# Shaping an antibody interface against the streptococcal regulator Xre

Arginine and lysine make awkward partners. Their charged tips are comfortable in water, while their long, flexible stems are partly hydrophobic, so a binder must repay the cost of desolvating and immobilizing them. That is the problem posed by this site on Xre, an HTH-type transcriptional regulator from Streptococcus, where basic residues mingle with polar ones across helices and loops.

The target sequence, possibly one domain of the protein: MFLLLFLSRLFHKSVDYLLGVDVANNIFTERLVELRKKNDLTQQELADKIGINRGAYSNWENGKREPSFSKLIELSKLLNTTPNYLLGISDA

The starting antibody Fv: VH: QVQLVQSGSELKKPGASVRISCKASGYTFTDYLMNWVRQAPGQGLEWMGWISAGTGKPTYAQAFTGRFVFSLDTSVNTAYLQINSLEAGDTAVYYCARTDKHDDNVLAYWGQGTLVTVSS VL: QSALTQPPSASGSPGQSVTISCTGTSSDIRDDNFVSWYQQHPGSAPKLIIYEDSKRASGVPDRFSGSKSGNTASLTVSGLQAEDEADYYCSSGGRGGTDVFGGGTKLTVL

Modelled complex:
Amino acid sequence: MFLLLFLSRLFHKSVDYLLGVDVANNIFTERLVELRKKNDLTQQELADKIGINRGAYSNWENGKREPSFSKLIELSKLLNTTPNYLLGISDA
Amino acid sequence: QVQLVQSGSELKKPGASVRISCKASGYTFTDYLMNWVRQAPGQGLEWMGWISAGTGKPTYAQAFTGRFVFSLDTSVNTAYLQINSLEAGDTAVYYCARTDKHDDNVLAYWGQGTLVTVSS
Amino acid sequence: QSALTQPPSASGSPGQSVTISCTGTSSDIRDDNFVSWYQQHPGSAPKLIIYEDSKRASGVPDRFSGSKSGNTASLTVSGLQAEDEADYYCSSGGRGGTDVFGGGTKLTVL
């Protein structure tokens, strides 16, 4: 705890950040790409299935924007996975 | 009718700071990312990073993670670039650029540029 | 650093076609990443001309076209005109919300 608080102040980052909130975001983008390709889908095909513009979808894969909770649930169903796997909370 | 109007040119000495403004009009400011791009004299475009006008969260290219600070004032639809501890190598034109409606990798609208000259 | 590589210059005579290449690594340019193209005349800000690999921005003549194959994007300017003399930059997305510009190509109309 004290070491995390010290690092938080030294790097100007929140404790949540140091505990892996940004790591979870990086995992999300990597697992999203992995699962889309595993399901043999292009970005356009997956965007069409979830009802958004391809450019808007690509923002999720590139880490520019995040999906809503409802879109995260839709992605999980379409890709035969769980929100926990996409967010890096579980390994399966 | 999207417009990005930047502040005027600056002449500064090494070690000083400068703040460039980029005032946006013609759209909902908080819906978009604002990018900053540098162009040194006679050189190419260099992506510095962006700030989300909706969240206030900046993202910096690796080379710009130190002396460069992105900020906002949403009450006046304005983005700012602050450069601290100016060096001669900071002499450049600095552009703000707004993303496309859908694709944040696409810089659809550009400010006119602000020349910063750092000279002894 | 993941750089997009462009030829430093290209040239053509009026009425001809010129193709400018933009080559990256597999993480910079592939079917997952969009490529955009920007035109910059001397003393002016850049202007978007191509986005999503091949779509023309509003008001851009159809003699400008974009394509992508493998790790290489291409901008083709057909029916070359004097006003096409400018610098041209490609750009692509990177990991973690980052992006990159190519080094630029000076197009000269002979």
């Amino acid at each position: 705890m004290f070491l995390l608080l010290f690092l938080s102040r030294l790097f100007h980052k929140s404790v949540d950040y140091l505990l892996g909130v940004d790591v979870a975001n990086n995992i999300f983008t990597e697992r999203l790409v992995e699962l889309r390709k595993k399901n043999d889908l292009t970005q356009q095909e997956l965007a069409d299935k979830i009802g958004i513009n391809r450019g808007a979808y690509s923002n999720w894969e590139n880490g520019k924007r995040e999906p809503s909770f409802s879109k995260l649930i839709e992605l999980s169903k379409l890709l035969n996975t769980t929100p926990n796997y996409l967010l890096g909370i579980s390994d399966a | 009718q999207v417009q990005l109007v930047q502040s005027g040119s600056e002449l500064k000495k090494p070690g000083a700071s400068v703040r460039i403004s980029c005032k946006a009009s013609g759209y909902t400011f908080t819906d978009y990312l604002m990018n900053w791009v540098r162009q040194a004299p006679g050189q190419g475009l260099e992506w510095m990073g962006w700030i989300s006008a909706g969240t206030g969260k900046p993202t910096y290219a690796q080379a710009f993670t130190g002396r460069f600070v992105f900020s906002l004032d949403t009450s006046v639809n304005t983005a700012y670039l602050q450069i601290n501890s100016l060096e001669a190598g900071d002499t450049a034109v600095y552009y703000c650029a707004r993303t496309d409606k859908h694709d944040d990798n696409v810089l659809a609208y550009w400010g006119q540029g602000t020349l910063v000259t750092v000279s002894s | 650093q993941s750089a997009l590589t462009q030829p430093p210059s290209a040239s053509g005579s009026p009425g001809q076609s010129v193709t400018i290449s933009c080559t990256g690594t597999s993480s910079d340019i592939r079917d997952d990443n969009f490529v955009s193209w920007y035109q910059q005349h001397p003393g002016s800000a850049p202007k978007l001309i191509i986005y999503e690999d091949s779509k023309r921005a509003s008001g851009v003549p159809d003699r400008f076209s974009g394509s992508k194959s493998g790790n290489t994007a291409s901008l083709t300017v057909s029916g070359l005109q004097a006003e096409d003399e400018a610098d041209y930059y490609c750009s692509s997305g990177g990991r973690g919300g980052t992006d990159v510009f190519g080094g630029g190509t000076k197009l000269t109309v002979l």

Numbering runs sequentially along each chain, without an antibody numbering scheme. Antibody residues are labelled heavy or light, and all others belong to Xre. All structures and effects here come from computation, not experiment. Each round mutates the parent, meaning the best design so far, and is compared with it.

## 1. Heavy L33I

Heavy L33, in CDR-H1, only grazes K64 and R65 of the target. The mutation is predicted to be unfavorable for binding, and the parent stays.

The isoleucine rests against K64, and heavy H102 gains a backbone-to-backbone hydrogen bond with A56. These contacts do not explain the loss, though branching nearer the backbone may suit this position less well.

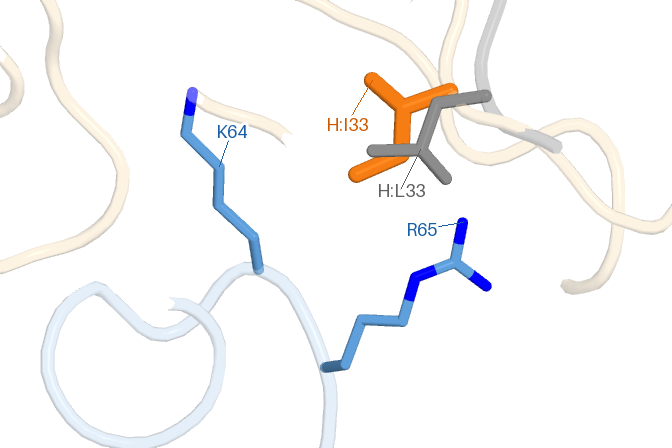
Heavy L33I near target K64 and R65, with the old side chain gray, the new one orange and target residues blue, as in all close-ups. Here and below, any dashes link polar atoms that lie close in one sampled model; the text follows the consensus of the predictions, so the two can differ.

## 2. Heavy D104T

Heavy D104, in CDR-H3, forms a salt bridge with R65, hydrogen-bonds to N59 through both side chain and backbone, and lies against N59, K64 and R65. The threonine variant is predicted to engage Xre far less strongly than the parent and is set aside.

No reliable binding mode emerges. Threonine can still form hydrogen bonds, but it probably cannot replace a carboxylate that serves an amide and an arginine at once.

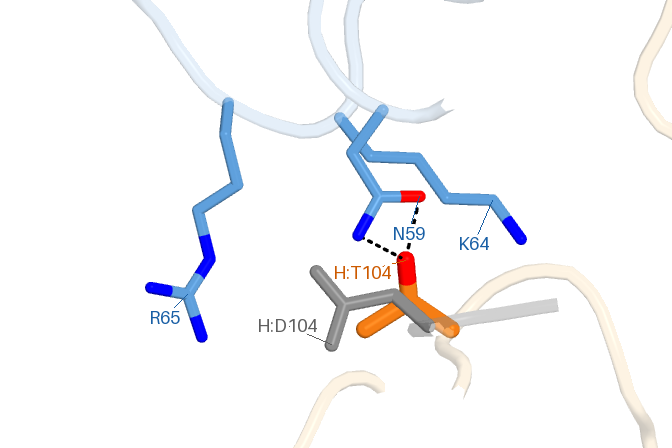
Heavy D104T with target N59, K64 and R65.

## 3. Heavy N105T/V106I

Further along CDR-H3, heavy N105 brushes N62 and K64, while heavy V106 has no lasting contact with Xre. The predicted outcome is a gain of affinity, and the double mutant becomes the parent.

The contacts are essentially unchanged and offer no explanation. The pair may help shape the loop that carries heavy D104, but neither mutation can be credited alone.

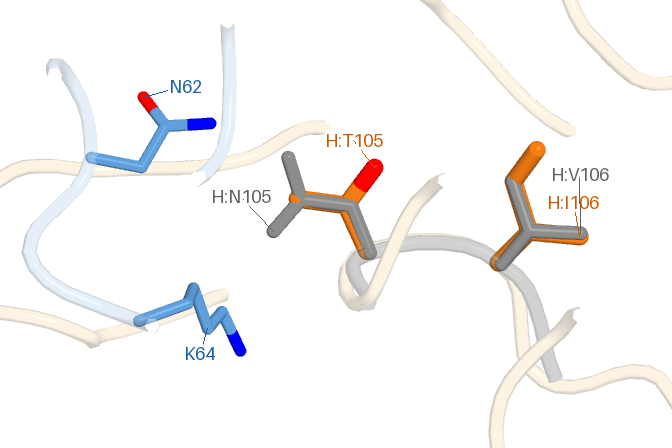
Heavy N105T/V106I with target N62 and K64.

## 4. Light D31E/D32L

In CDR-L1, light D31 makes no consistent contact. Light D32 forms a salt bridge with R36 and leans on Q43, to which its backbone hydrogen-bonds. The pair of mutations is computed to be strongly unfavorable and is discarded.

The model cannot place this variant with confidence. Leucine would leave R36 without its counter-charge, a plausible cause, although light D31E may contribute too.

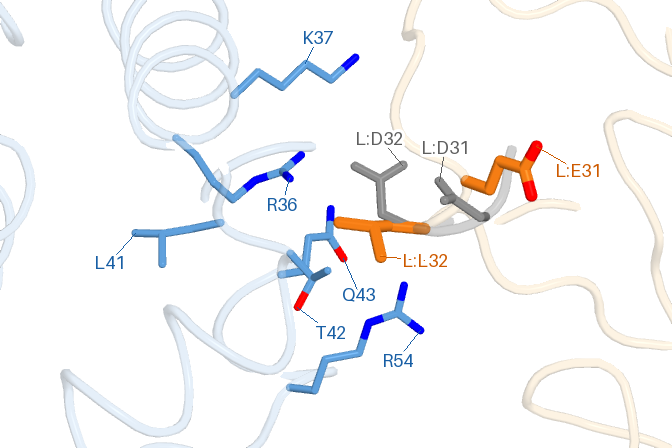
Light D31E/D32L overlaid on the parent's pose, with target R36, K37, L41, T42, Q43 and R54.

## 5. Heavy D103G/D104I

Heavy D103 sits against G55, and heavy D104 holds its network with N59, K64 and R65. This variant is expected to bind much more weakly than the parent, which is kept.

Its position on Xre is uncertain. The mutations strip negative charge from CDR-H3, and glycine may also loosen the loop. Round 2 suggests that losing heavy D104 could suffice, so little can be concluded about heavy D103.

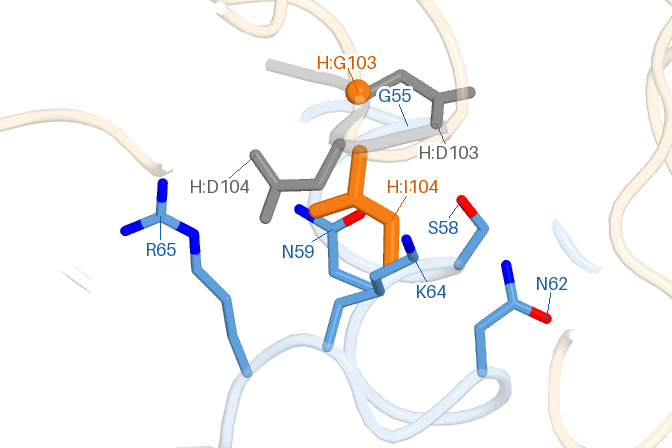
Heavy D103G/D104I overlaid on the parent's pose, with target G55, S58, N59, N62, K64 and R65.

## 6. Heavy W50D with light G94N

Heavy W50, in CDR-H2, lies against K64, and light G94, in CDR-L3, just reaches N62. The prediction is a large loss of affinity, so neither mutation is retained.

No dependable complex is obtained. Aspartate might seem a natural partner for lysine, but it lacks the broad face that tryptophan offers the lysine's stem. Asparagine could also crowd a spot occupied by glycine, and this round cannot separate the two effects.

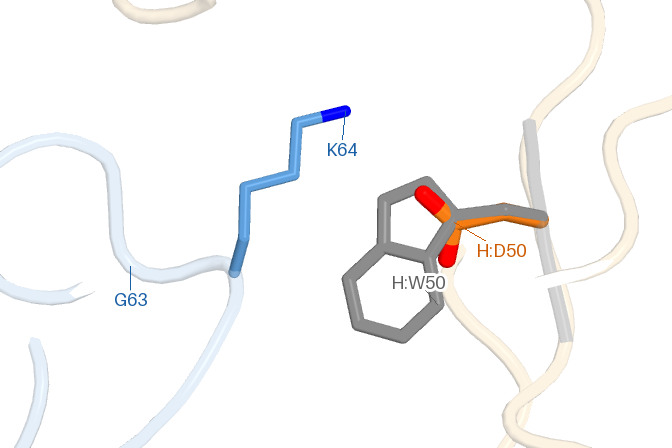
Heavy W50D overlaid on the parent's pose, with target G63 and K64.

## 7. Light E52D

Light E52, in CDR-L2, has no stable contact with the target. The mutation is predicted to favor binding and joins heavy N105T/V106I in the new parent.

Light D52 forms a salt bridge with R54, and heavy T105 settles against K64. The charge is the same as before, so the benefit likely comes from geometry: the shorter, less flexible side chain may hold its carboxylate where the arginine can meet it.

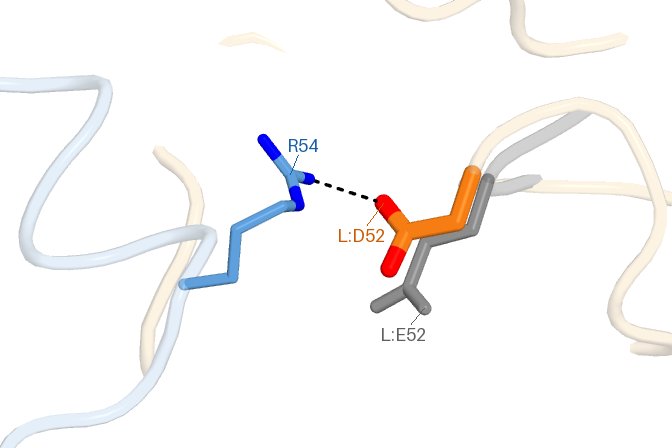
Light E52D with target R54.

## 8. Light N33D

Light N33 lies in CDR-L1 without any persistent contact with Xre. The aspartate variant is modelled as engaging the target far less strongly than the parent and is dropped.

It has no well-defined placement, and no direct contact accounts for this. The asparagine may support the loop's shape, or another acid may be repelled by light D31 and D32. A basic target evidently does not reward every added negative charge.

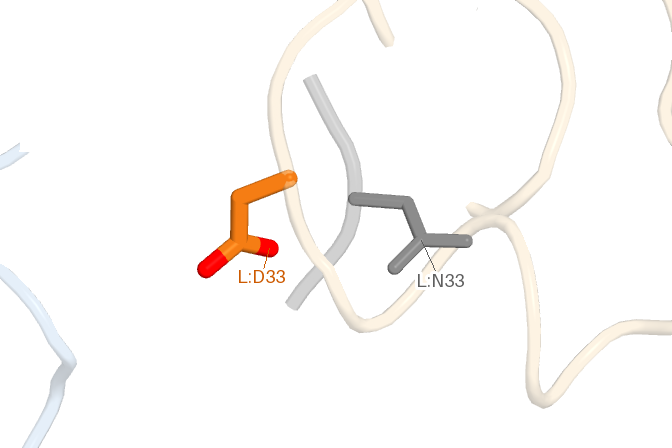
Light N33D overlaid on the parent's pose, with no target residue near enough to be drawn.

## 9. Light D99N

Light D99, in CDR-L3, forms a salt bridge with K64. The computed result is a steep fall in affinity, and the parent stands.

Asparagine still hydrogen-bonds to K64, but the antibody shifts, and heavy L33 and W50 both lose contact with that lysine. Since the side chain hardly changes in size, the charge seems to be what holds K64 against its hydrophobic neighbors.

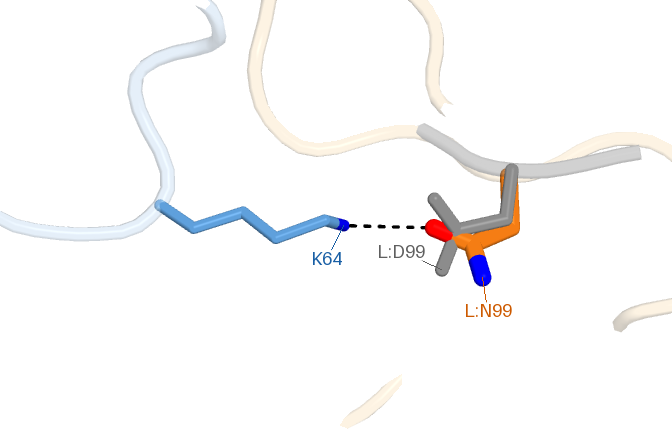
Light D99N with target K64.

## 10. Light D32N/F34Y

In this parent, light D32 forms salt bridges with R36 and K37, hydrogen-bonds to Q43 through its backbone, and sits near the like-charged E61. Light F34 rests on R54. Together the mutations are predicted to be highly unfavorable, and they are not kept.

The modelled arrangement becomes unreliable. As in round 4, the charge at light position 32 is removed, which makes it the likelier cause, but this pair alone cannot exclude the tyrosine.

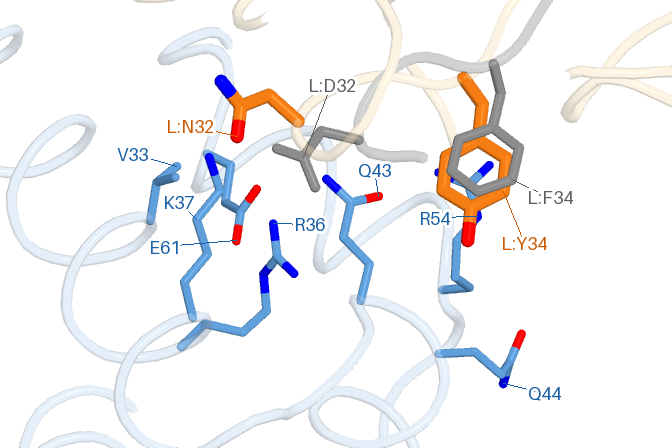
Light D32N/F34Y with target V33, R36, K37, Q43, Q44, R54 and E61.

## 11. Light D99E

This mutation lengthens light D99, the salt-bridge partner of K64, by a methylene group. The variant is expected to bind less strongly than the parent, so aspartate stays.

Glutamate keeps the salt bridge and also lies along K64. The penalty is milder than with asparagine, suggesting that charge matters most here and that the shorter reach of aspartate fits best.

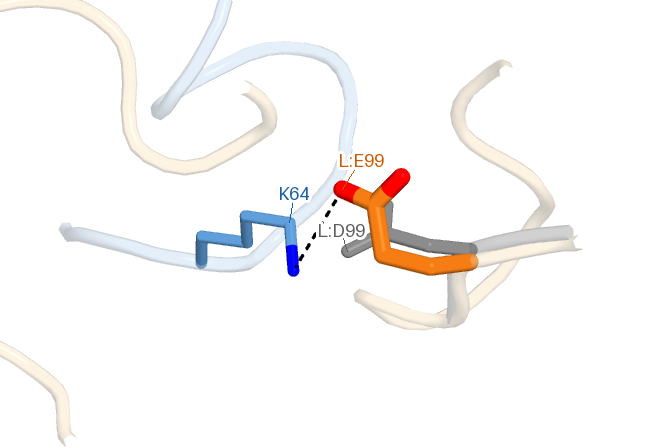
Light D99E with target K64.

## 12. Heavy D31N with light G97Y

The backbone of heavy D31 hydrogen-bonds to R65. That of light G97, in CDR-L3, hydrogen-bonds to K64 and to the backbone of N62. The predicted outcome is a loss of affinity, leaving the parent in place.

Heavy N31 retains its bond, whereas light Y97 has no steady contact at all. Glycine probably permits a close backbone approach that tyrosine prevents, though the charge lost from heavy D31 may also count.

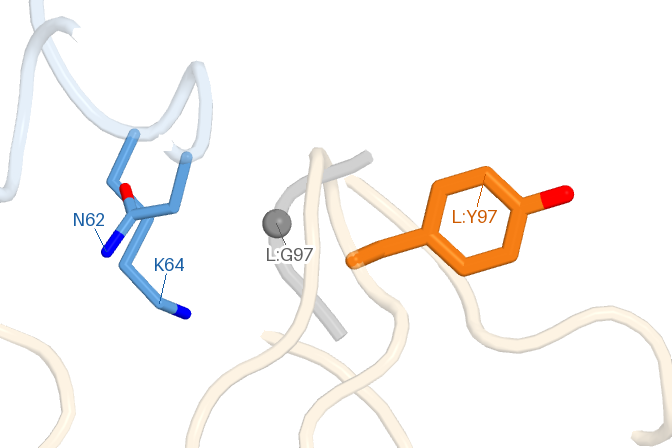
Light G97Y with target N62 and K64.

## 13. Heavy P58L

Heavy P58, in CDR-H2, makes no regular contact with Xre. The mutation is computed to be favorable and is carried into the new parent.

Leucine does not engage the target either. However, neighboring heavy K57 gains a salt bridge with E66 and a hydrogen bond to the backbone of G63, while light R30 no longer sits near the like-charged K37. Removing proline's backbone constraint may let heavy K57 turn toward the target.

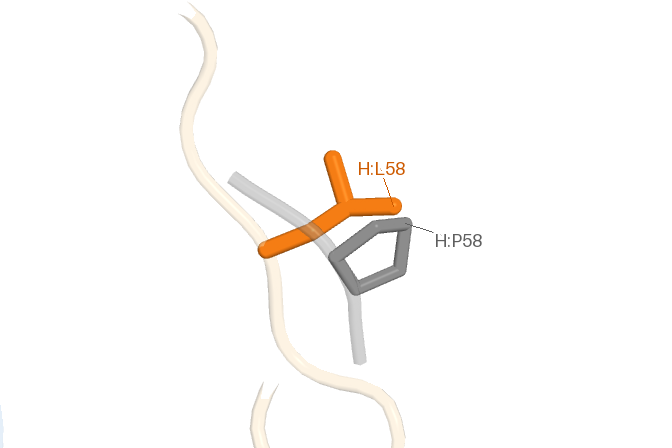
Heavy P58L, with no target residue near enough to be drawn.

## 14. Light F34Y

Light F34, whose ring lies against R54, is now mutated alone. The variant is predicted to engage Xre about as strongly as the parent, which is retained.

Tyrosine keeps the contact with R54, and light R30 is again close to K37. The ring appears to do the work, with no evident benefit from the hydroxyl. Although the parent has changed since round 10, this points to light D32N as the main problem there.

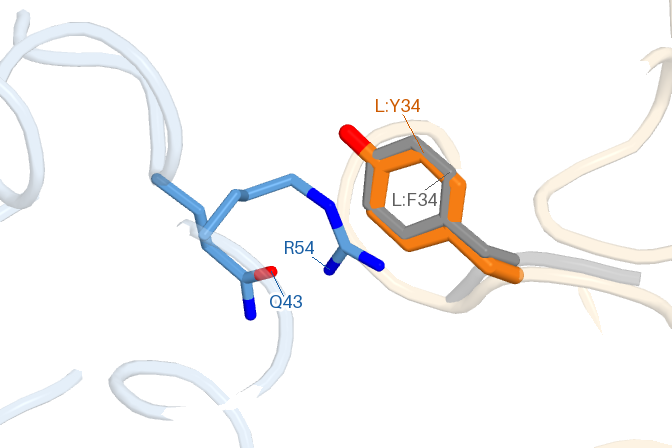
Light F34Y with target Q43 and R54.

## 15. Heavy L33S

In the current parent, heavy L33 nestles against K64. The prediction is a large loss of affinity, and leucine stays.

The variant cannot be positioned with confidence. Small, polar serine probably leaves the lysine's stem poorly covered. Together with the milder loss from isoleucine, this suggests that both hydrophobic bulk and shape matter.

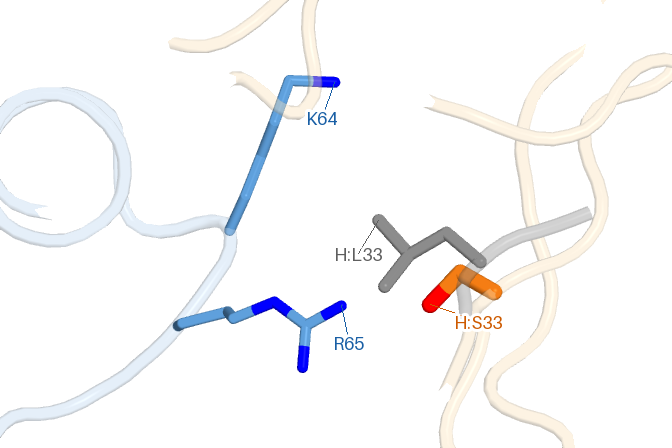
Heavy L33S overlaid on the parent's pose, with target K64 and R65.

## The resulting antibody

The best design, from round 13, carries heavy P58L/N105T/V106I and light E52D. Its interface is modelled with confidence, and its predicted binding is far better than that of the starting antibody.

Its sequence: VH: QVQLVQSGSELKKPGASVRISCKASGYTFTDYLMNWVRQAPGQGLEWMGWISAGTGKLTYAQAFTGRFVFSLDTSVNTAYLQINSLEAGDTAVYYCARTDKHDDTILAYWGQGTLVTVSS VL: QSALTQPPSASGSPGQSVTISCTGTSSDIRDDNFVSWYQQHPGSAPKLIIYDDSKRASGVPDRFSGSKSGNTASLTVSGLQAEDEADYYCSSGGRGGTDVFGGGTKLTVL

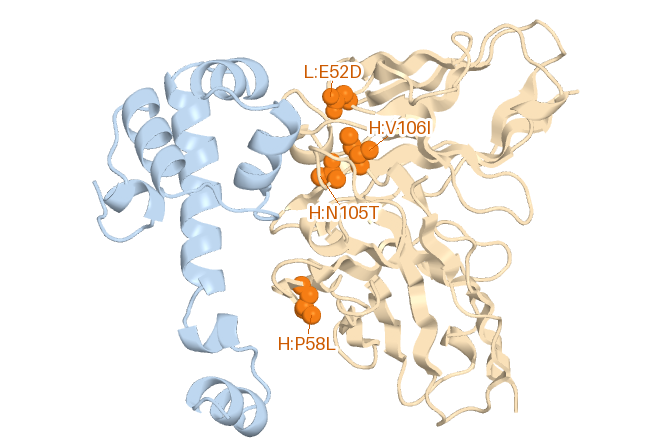
The whole final complex, with Xre pale blue, the antibody pale orange and side chains that differ from the start as orange spheres.

## What Xre asks of a binder

The predictions favor well-placed aspartates facing the basic residues: heavy D104 at R65 and N59, light D99 at K64, light D32 at R36, and light D52 at R54, which heavy D103 also pairs with in the final model. They also favor nonpolar cover for those long side chains, with heavy L33 and W50 against K64 and an aromatic ring at light 34 against R54.

Backbone fit appears to complete the interface. The models favor glycine at light 97 beside N62, threonine and isoleucine together at heavy 105 and 106, and leucine at heavy 58, next to the heavy K57 that reaches E66.

They disfavor neutralizing the anchoring acids, lengthening those at light 52 and 99, shrinking the hydrophobic residues around K64, and adding a charge with no partner, as at light 33.